The target is methionine--tRNA ligase from the PVC group, possibly a single domain of it.

Target sequence: MKPPITYDDFAKIDLRIATILAAREHPNADKLIILEIDVGDARKQIVAGIRSHYTAEQLVGRQIVVVNNLEEAMLRGEQSQGMLLAASDDRGIVLLGPDRNCQVGSVVK

Starting binder sequence: SNFRFKNPEAEETFRTALDELEKEGKLKPGRREEAERLVKEKLEKLPEEIAQTVEAIYRQADEVVEELNAQ

Co-folded model of the target and the binder:
């Protein structure tokens, strides 16, 4: 039901494949997990609301899709420098990633 | 506010986020009902699919409590 966008609108989004280097539970928020990710040319921290669906052990080494140029934000006192993409259905949250491994920092288009 | 959570996880996140702020001493117990109302008002203004996310709920809870404490 969202209105159509232009290709230029889509092109503004810097979508990348990132690898999760480390994951830890948020110290002050039971639903949040803190990720260190490699986006190819940088390491970043993101904060994600996937703790009820994924353990830190399941996340380390996994490739995910991230919005690399989202404005930085603070989430319960932790800096978040991007946003991972996930789908949501009746069973919960499912991370999006490549169907097979690819080069870290690959552009998603 | 007529805002309603679409699923139990979002509602649980809402309660959890405010419980945590209360436990840390950032939200006074006597202001819990006011904080809940204000968070729902803020969530109602967001696109529905965003408003039900863990991140949006946490962000709005933090913002409301900061605003209440600034009064």
């Amino acid at each position: 039901m969202k209105p159509p966008i232009t290709y230029d609108d889509f092109a503004k989004i810097d979508l990348r494949i990132a690898t999760i280097l480390a994951a830890r539970e948020h110290p002050n928020a039971d639903k949040l997990i803190i990720l260190e990710i490699d986006v190819g040319d940088a390491r970043k921290q993101i904060v994600a609301g996937i703790r009820s669906h994924y353990t830190a052990e399941q996340l380390v080494g996994r490739q995910i899709v991230v919005v690399n140029n989202l404005e930085e934000a603070m989430l319960r006192g932790e800096q978040s420098q991007g946003m991972l993409l996930a789908a949501s259905d009746d069973r919960g949250i499912v991370l999006l990633g490549p169907d097979r491994n690819c080069q870290v920092g690959s552009v998603v288009k | 506010s007529n805002f309603r959570f679409k699923n139990p996880e979002a509602e649980e996140t809402f309660r959890t986020a405010l419980d945590e702020l209360e436990k840390e001493g950032k939200l006074k117990p006597g202001r819990r009902e006011e904080a809940e109302r204000l968070v729902k008002e803020k969530l109602e203004k967001l696109p529905e699919e965003i408003a039900q996310t863990v991140e949006a709920i946490y962000r709005q809870a933090d913002e409301v409590v900061e605003e209440l404490n600034a009064q």

Nothing here has been measured: every structure and every effect on binding is a computed prediction.

With E9->K/Y58->F, the binder is predicted to grip the target far worse than the starting design, our first reference. In that design, E9 on helix 1 hydrogen-bonds to and packs against the target's H53. Y58 on helix 3 nestles among target residues A29, K31, L32 and R76 and hydrogen-bonds to the backbone of D30 and K31. Phenylalanine lacks the hydroxyl and lysine reverses a charge, but no reliable placement emerges to tell us which matters.

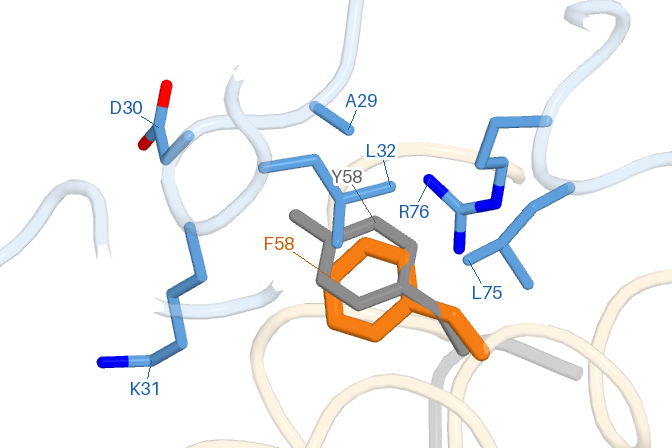
Y58->F near target residues A29, D30, K31, L32 and R76, with the old side chain gray, the new one orange and the target blue. Each close-up shows one of several predicted models, with close polar atoms joined by dashes; the discussion ignores those that don't recur across predictions.

E55->P/D62->E in the binder is expected to lower affinity. Both sites lie on helix 3. Proline touches the target's G49 but gives up E55's hydrogen bond to that backbone and its packing on L75. The longer E62 still contacts the target's R76, yet loses the salt bridge, which the binder's E24 now makes instead.

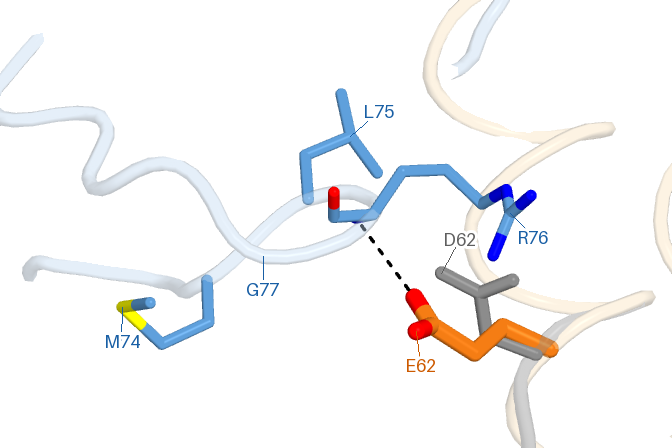
D62->E beside target residues M74, L75, R76 and G77.

If the binder is given E9->A/A17->R, it is predicted to bind far worse. Alanine cannot reproduce E9's hydrogen bond to the target's H53, and arginine puts a long positive side chain where A17 just grazes the target's R76. Either could hurt, but the modelled complex is too uncertain to say.

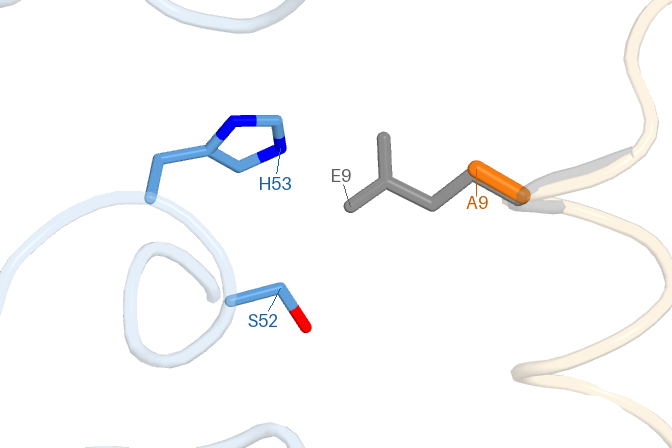
E9->A near target residues S52 and H53, with the variant overlaid on the reference pose.

The A17->Q/L21->K variant, set against the reference, is a much weaker binder in the prediction. On helix 1, L21 packs against the target's R76, with A17 close by. Lysine there may be repelled by the arginine and glutamine may crowd it, though there is no dependable pose to check.

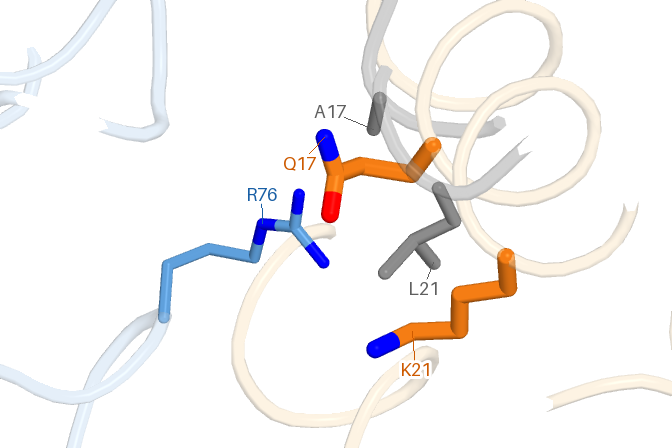
A17->Q and L21->K around the target's R76.

It seems from the model that the E9->Y/Y58->E variant binds less strongly than the reference. Y9 packs on the target's K31, S52 and H53, hydrogen-bonding to S52 instead of H53. E58 gains a salt bridge to the target's R76 but loses the ring's packing on A29 and K31 and the backbone hydrogen bonds. The new charge pair apparently does not cover the losses.

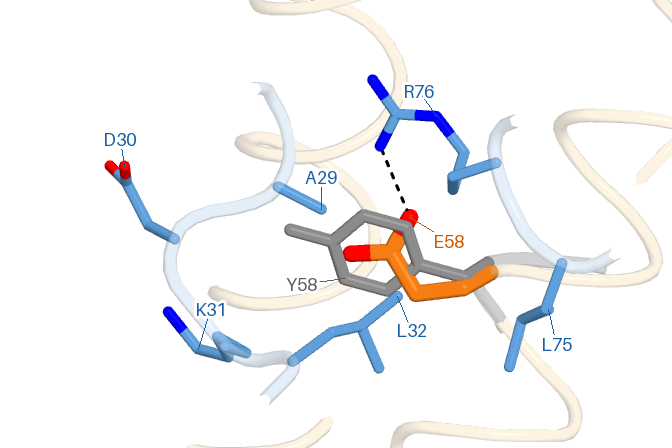
Y58->E among target residues A29, D30, K31, L32 and R76.

With E49->D/R59->Q, the binder is predicted to grip the target better, and this variant becomes the reference. D49, in a loop, keeps the salt bridge to the target's K2 using a shorter side chain. Position 59 on helix 3 only brushes the target's A73 and L75, before and after. The contacts do not explain the gain.

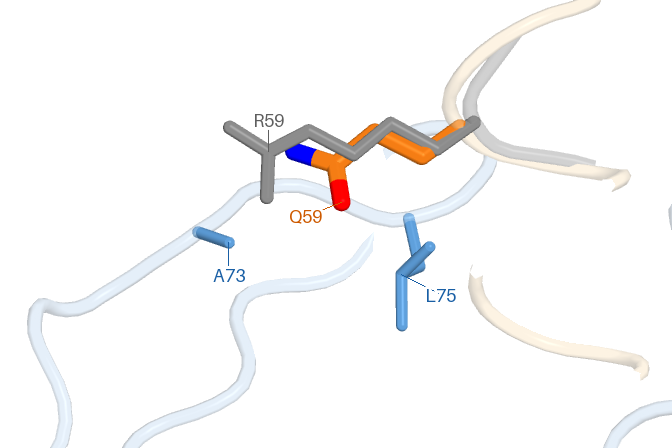
R59->Q next to target residues A73 and L75.

E9->R/E20->K is expected to lower affinity sharply. E20 on helix 1 packs on the target's A29, hydrogen-bonds to the D30 backbone and forms a salt bridge with R76. Lysine would face that arginine with a like charge, while R9 replaces the acid that pairs with the target's H53. No convincing complex is found.

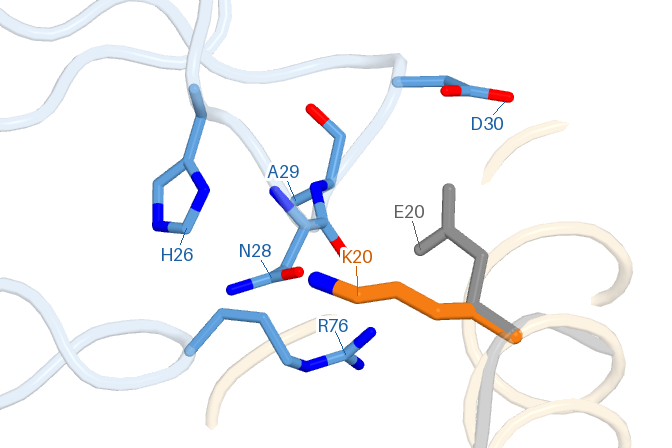
E20->K near target residues N28, A29, D30 and R76, with the variant overlaid on the reference pose.

Given A10->L/T16->V, the binder is predicted to bind better, so both mutations are carried forward. Position 10 makes no lasting target contact, and position 16 only skims the target's D30 and K31 with either side chain. More hydrophobic residues may help helix 1 settle, but the contacts offer no explanation.

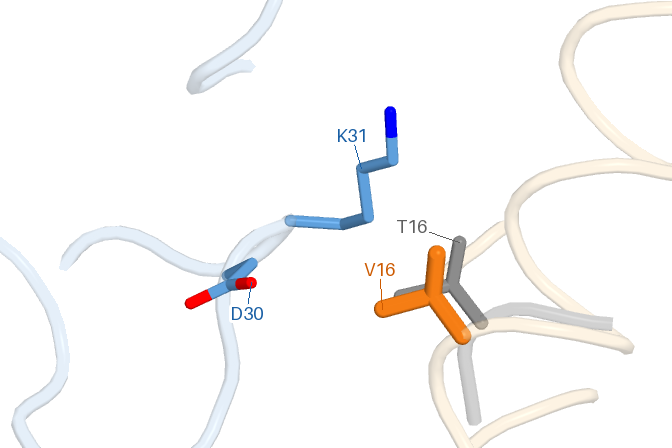
T16->V beside target residues D30 and K31.

Against the new reference, the E9->P/E20->D variant is a far weaker binder as modelled. Proline loses contact with the target's H53. D20 keeps the salt bridge to the target's R76 and still sits near the like charge of D30, but loses the A29 packing and the backbone hydrogen bond. This suggests that glutamate's reach matters along with its charge.

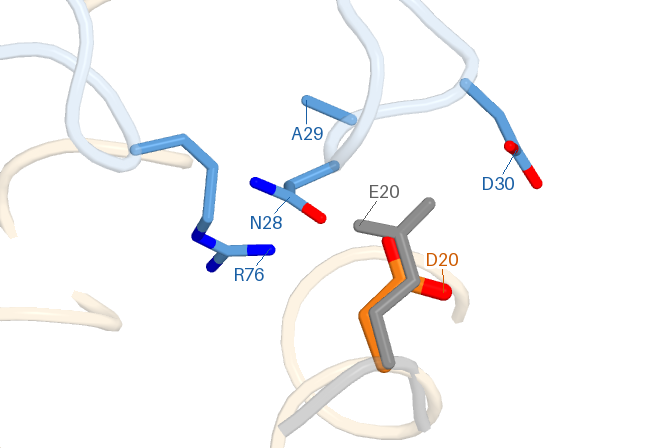
E20->D near target residues N28, A29, D30 and R76.

The E9->Y/I50->D variant appears in the prediction to bind much less strongly than the reference. Y9 again lies against the target's K31, S52 and H53, this time without a hydrogen bond. In the binder's loop, D50 hardly reaches the target's K2, and neighbouring D49 loses its salt bridge to it. Broader packing need not make up for lost polar contacts.

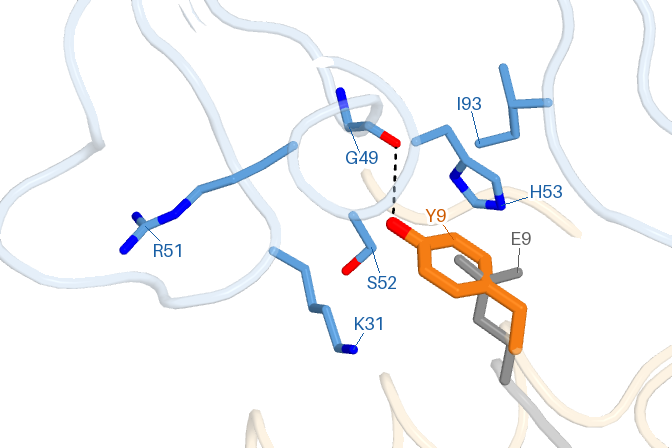
E9->Y among target residues K31, S52 and H53.

With V16->R/V54->N, the predicted grip is far worse. On paper there are gains: R16 forms a salt bridge with the target's D30, and N54 hydrogen-bonds to the target's G49 backbone. But V54 on helix 3 packs on both K31 and G49, and asparagine keeps only the K31 packing. The binder's E9 also stops packing on H53. A polar group may be costly in valine's place.

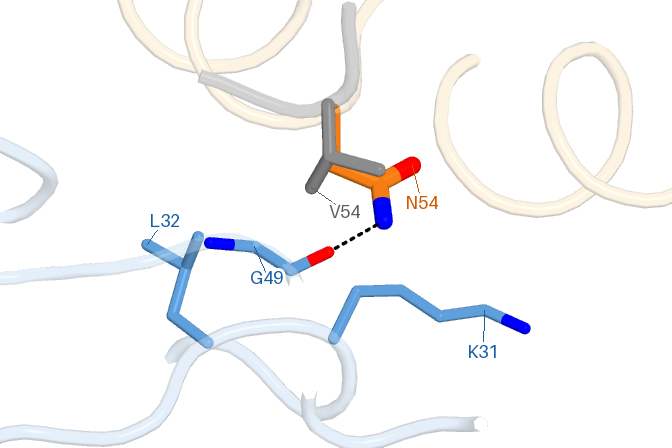
V54->N near target residues K31, L32 and G49.

E20->L/D62->E is expected to reduce affinity greatly. Leucine can make neither of E20's polar interactions and scarcely meets the target. E62 keeps the salt bridge to the target's R76 this time, and the binder's E24 adds another. However, the binder's A17 and L21 lose their hold on R76, and E9 its packing on H53, suggesting that helix 1 sits less snugly.

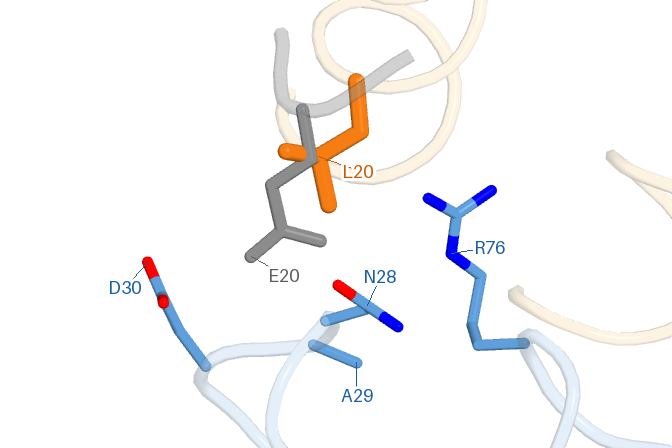
E20->L near target residues N28, A29, D30 and R76.

If the binder receives E12->Y/T13->Q, it is expected to bind far worse. Both original helix 1 residues pack on the target's K31, and E12 also pairs with its charge. Tyrosine removes that pairing and glutamine adds length, though no trustworthy arrangement shows the consequences.

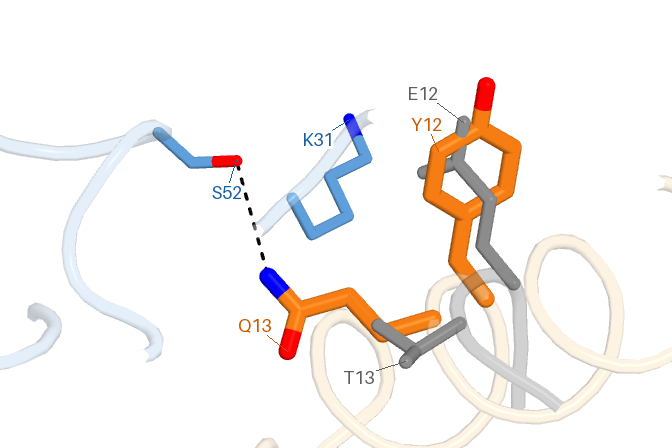
E12->Y and T13->Q beside target residues K31 and S52.

The E24->L/Y58->W variant is computed to be a much weaker binder than the reference, and its position on the target is uncertain. E24 only grazes the target's N28, whereas Y58 is surrounded by target residues. Tryptophan is bulkier and lacks the hydroxyl, making it the likelier cause, though it is not tested alone.

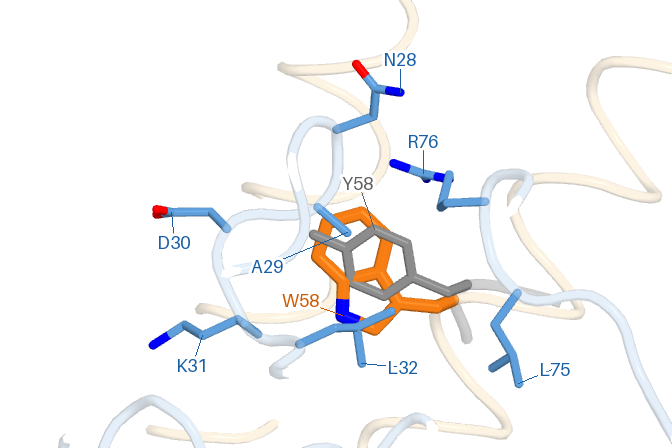
Y58->W among target residues A29, D30, K31, L32 and R76.

It seems that V16->E/E55->F leaves predicted binding far below the reference. E16 brings a negative charge close to the target's D30, while the binder's E12 and E20 lose packing on K31 and A29, respectively. F55 packs on the target's L75 and M83 but gives up the A48 contact and the hydrogen bond to the G49 backbone.

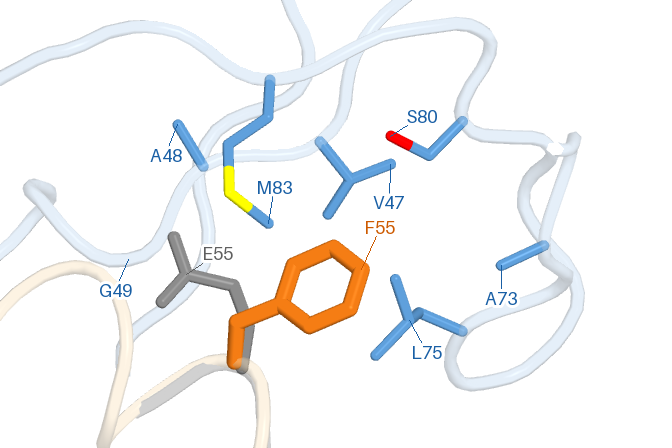
E55->F near target residues A48, G49, L75 and M83.

With N2->S/E55->V, the modelled grip is again far worse. Binder position 2 stays clear of the target. V55 preserves packing on the target's A48 and L75 but loses the G49 hydrogen bond, as proline and phenylalanine do, which points to that bond's value. The binder's I50 and Q52 find new packing, while D49 lets go of the target's K2.

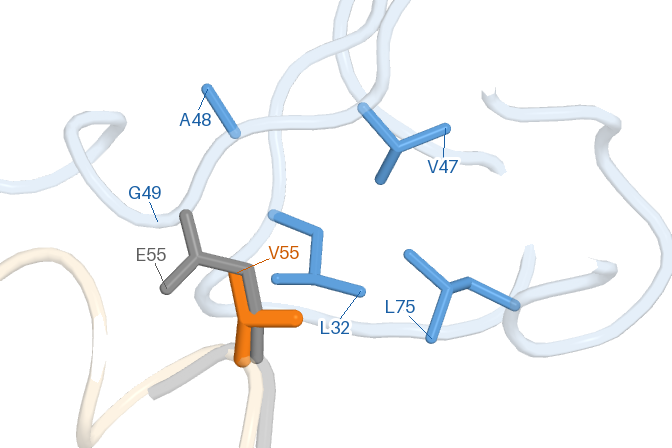
E55->V near target residues A48, G49 and L75.

E24->T/P47->D is expected to raise affinity, and the variant becomes the reference. T24 gives up a marginal touch on the target's N28. In the loop, P47 has no lasting target contact, whereas D47 joins D49 in a salt bridge to the target's K2. That plausibly explains the gain, although the mutations are not separated.

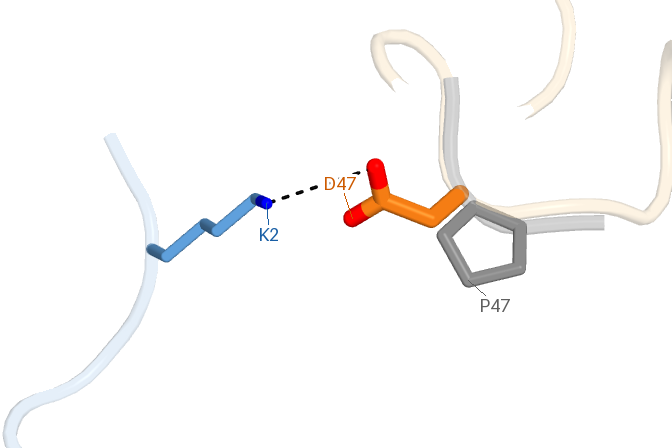
P47->D beside the target's K2.

If the binder is given L10->D/K28->E, it is predicted to bind worse, so the reference stands. Neither position holds a target contact before or after, so the interface does not explain this. Aspartate is a poorer helix former than leucine and might unsettle helix 1.

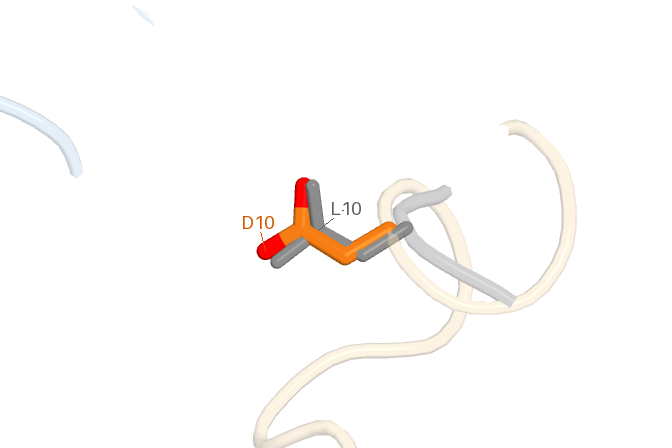
L10->D, with no target residue near enough to be drawn.

The best design carries A10->L/T16->V/E24->T/P47->D/E49->D/R59->Q. It is predicted to bind far better than the starting design, with a confidently modelled interface.

Final binder sequence: SNFRFKNPELEETFRVALDELEKTGKLKPGRREEAERLVKEKLEKLDEDIAQTVEAIYQQADEVVEELNAQ

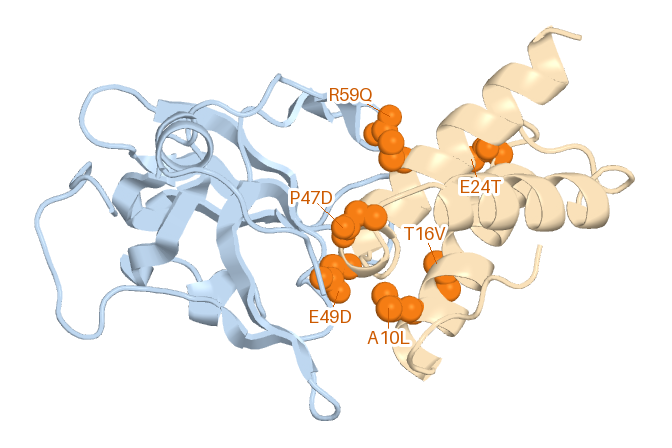
The final complex, with the target pale blue, the binder pale orange and side chains that differ from the start as orange spheres.

The predictions favor a binder that meets this target's basic side chains with acids and its exposed backbone with hydrogen bonds. On helix 1, that means E9 against the target's H53, E12 and T13 against K31, and E20 reaching both R76 and the D30 backbone, with a small A17 and a hydrophobic L21 beside R76. On helix 3, they favor nonpolar V54 against K31 and G49, E55 bonding to the G49 backbone, tyrosine at 58 for both packing and hydrogen bonding, and D62 on R76. Loop aspartates at 47 and 49 suit the target's K2.

The predictions disfavor positive charge near the target's R76, charged residues at binder position 16, and trading a backbone hydrogen bond for hydrophobic bulk. Because mutations always come in pairs, each single-position preference is an inference. The overall pattern is that predicted gains come from the edges of the interface and beyond, with its central side chains left in place.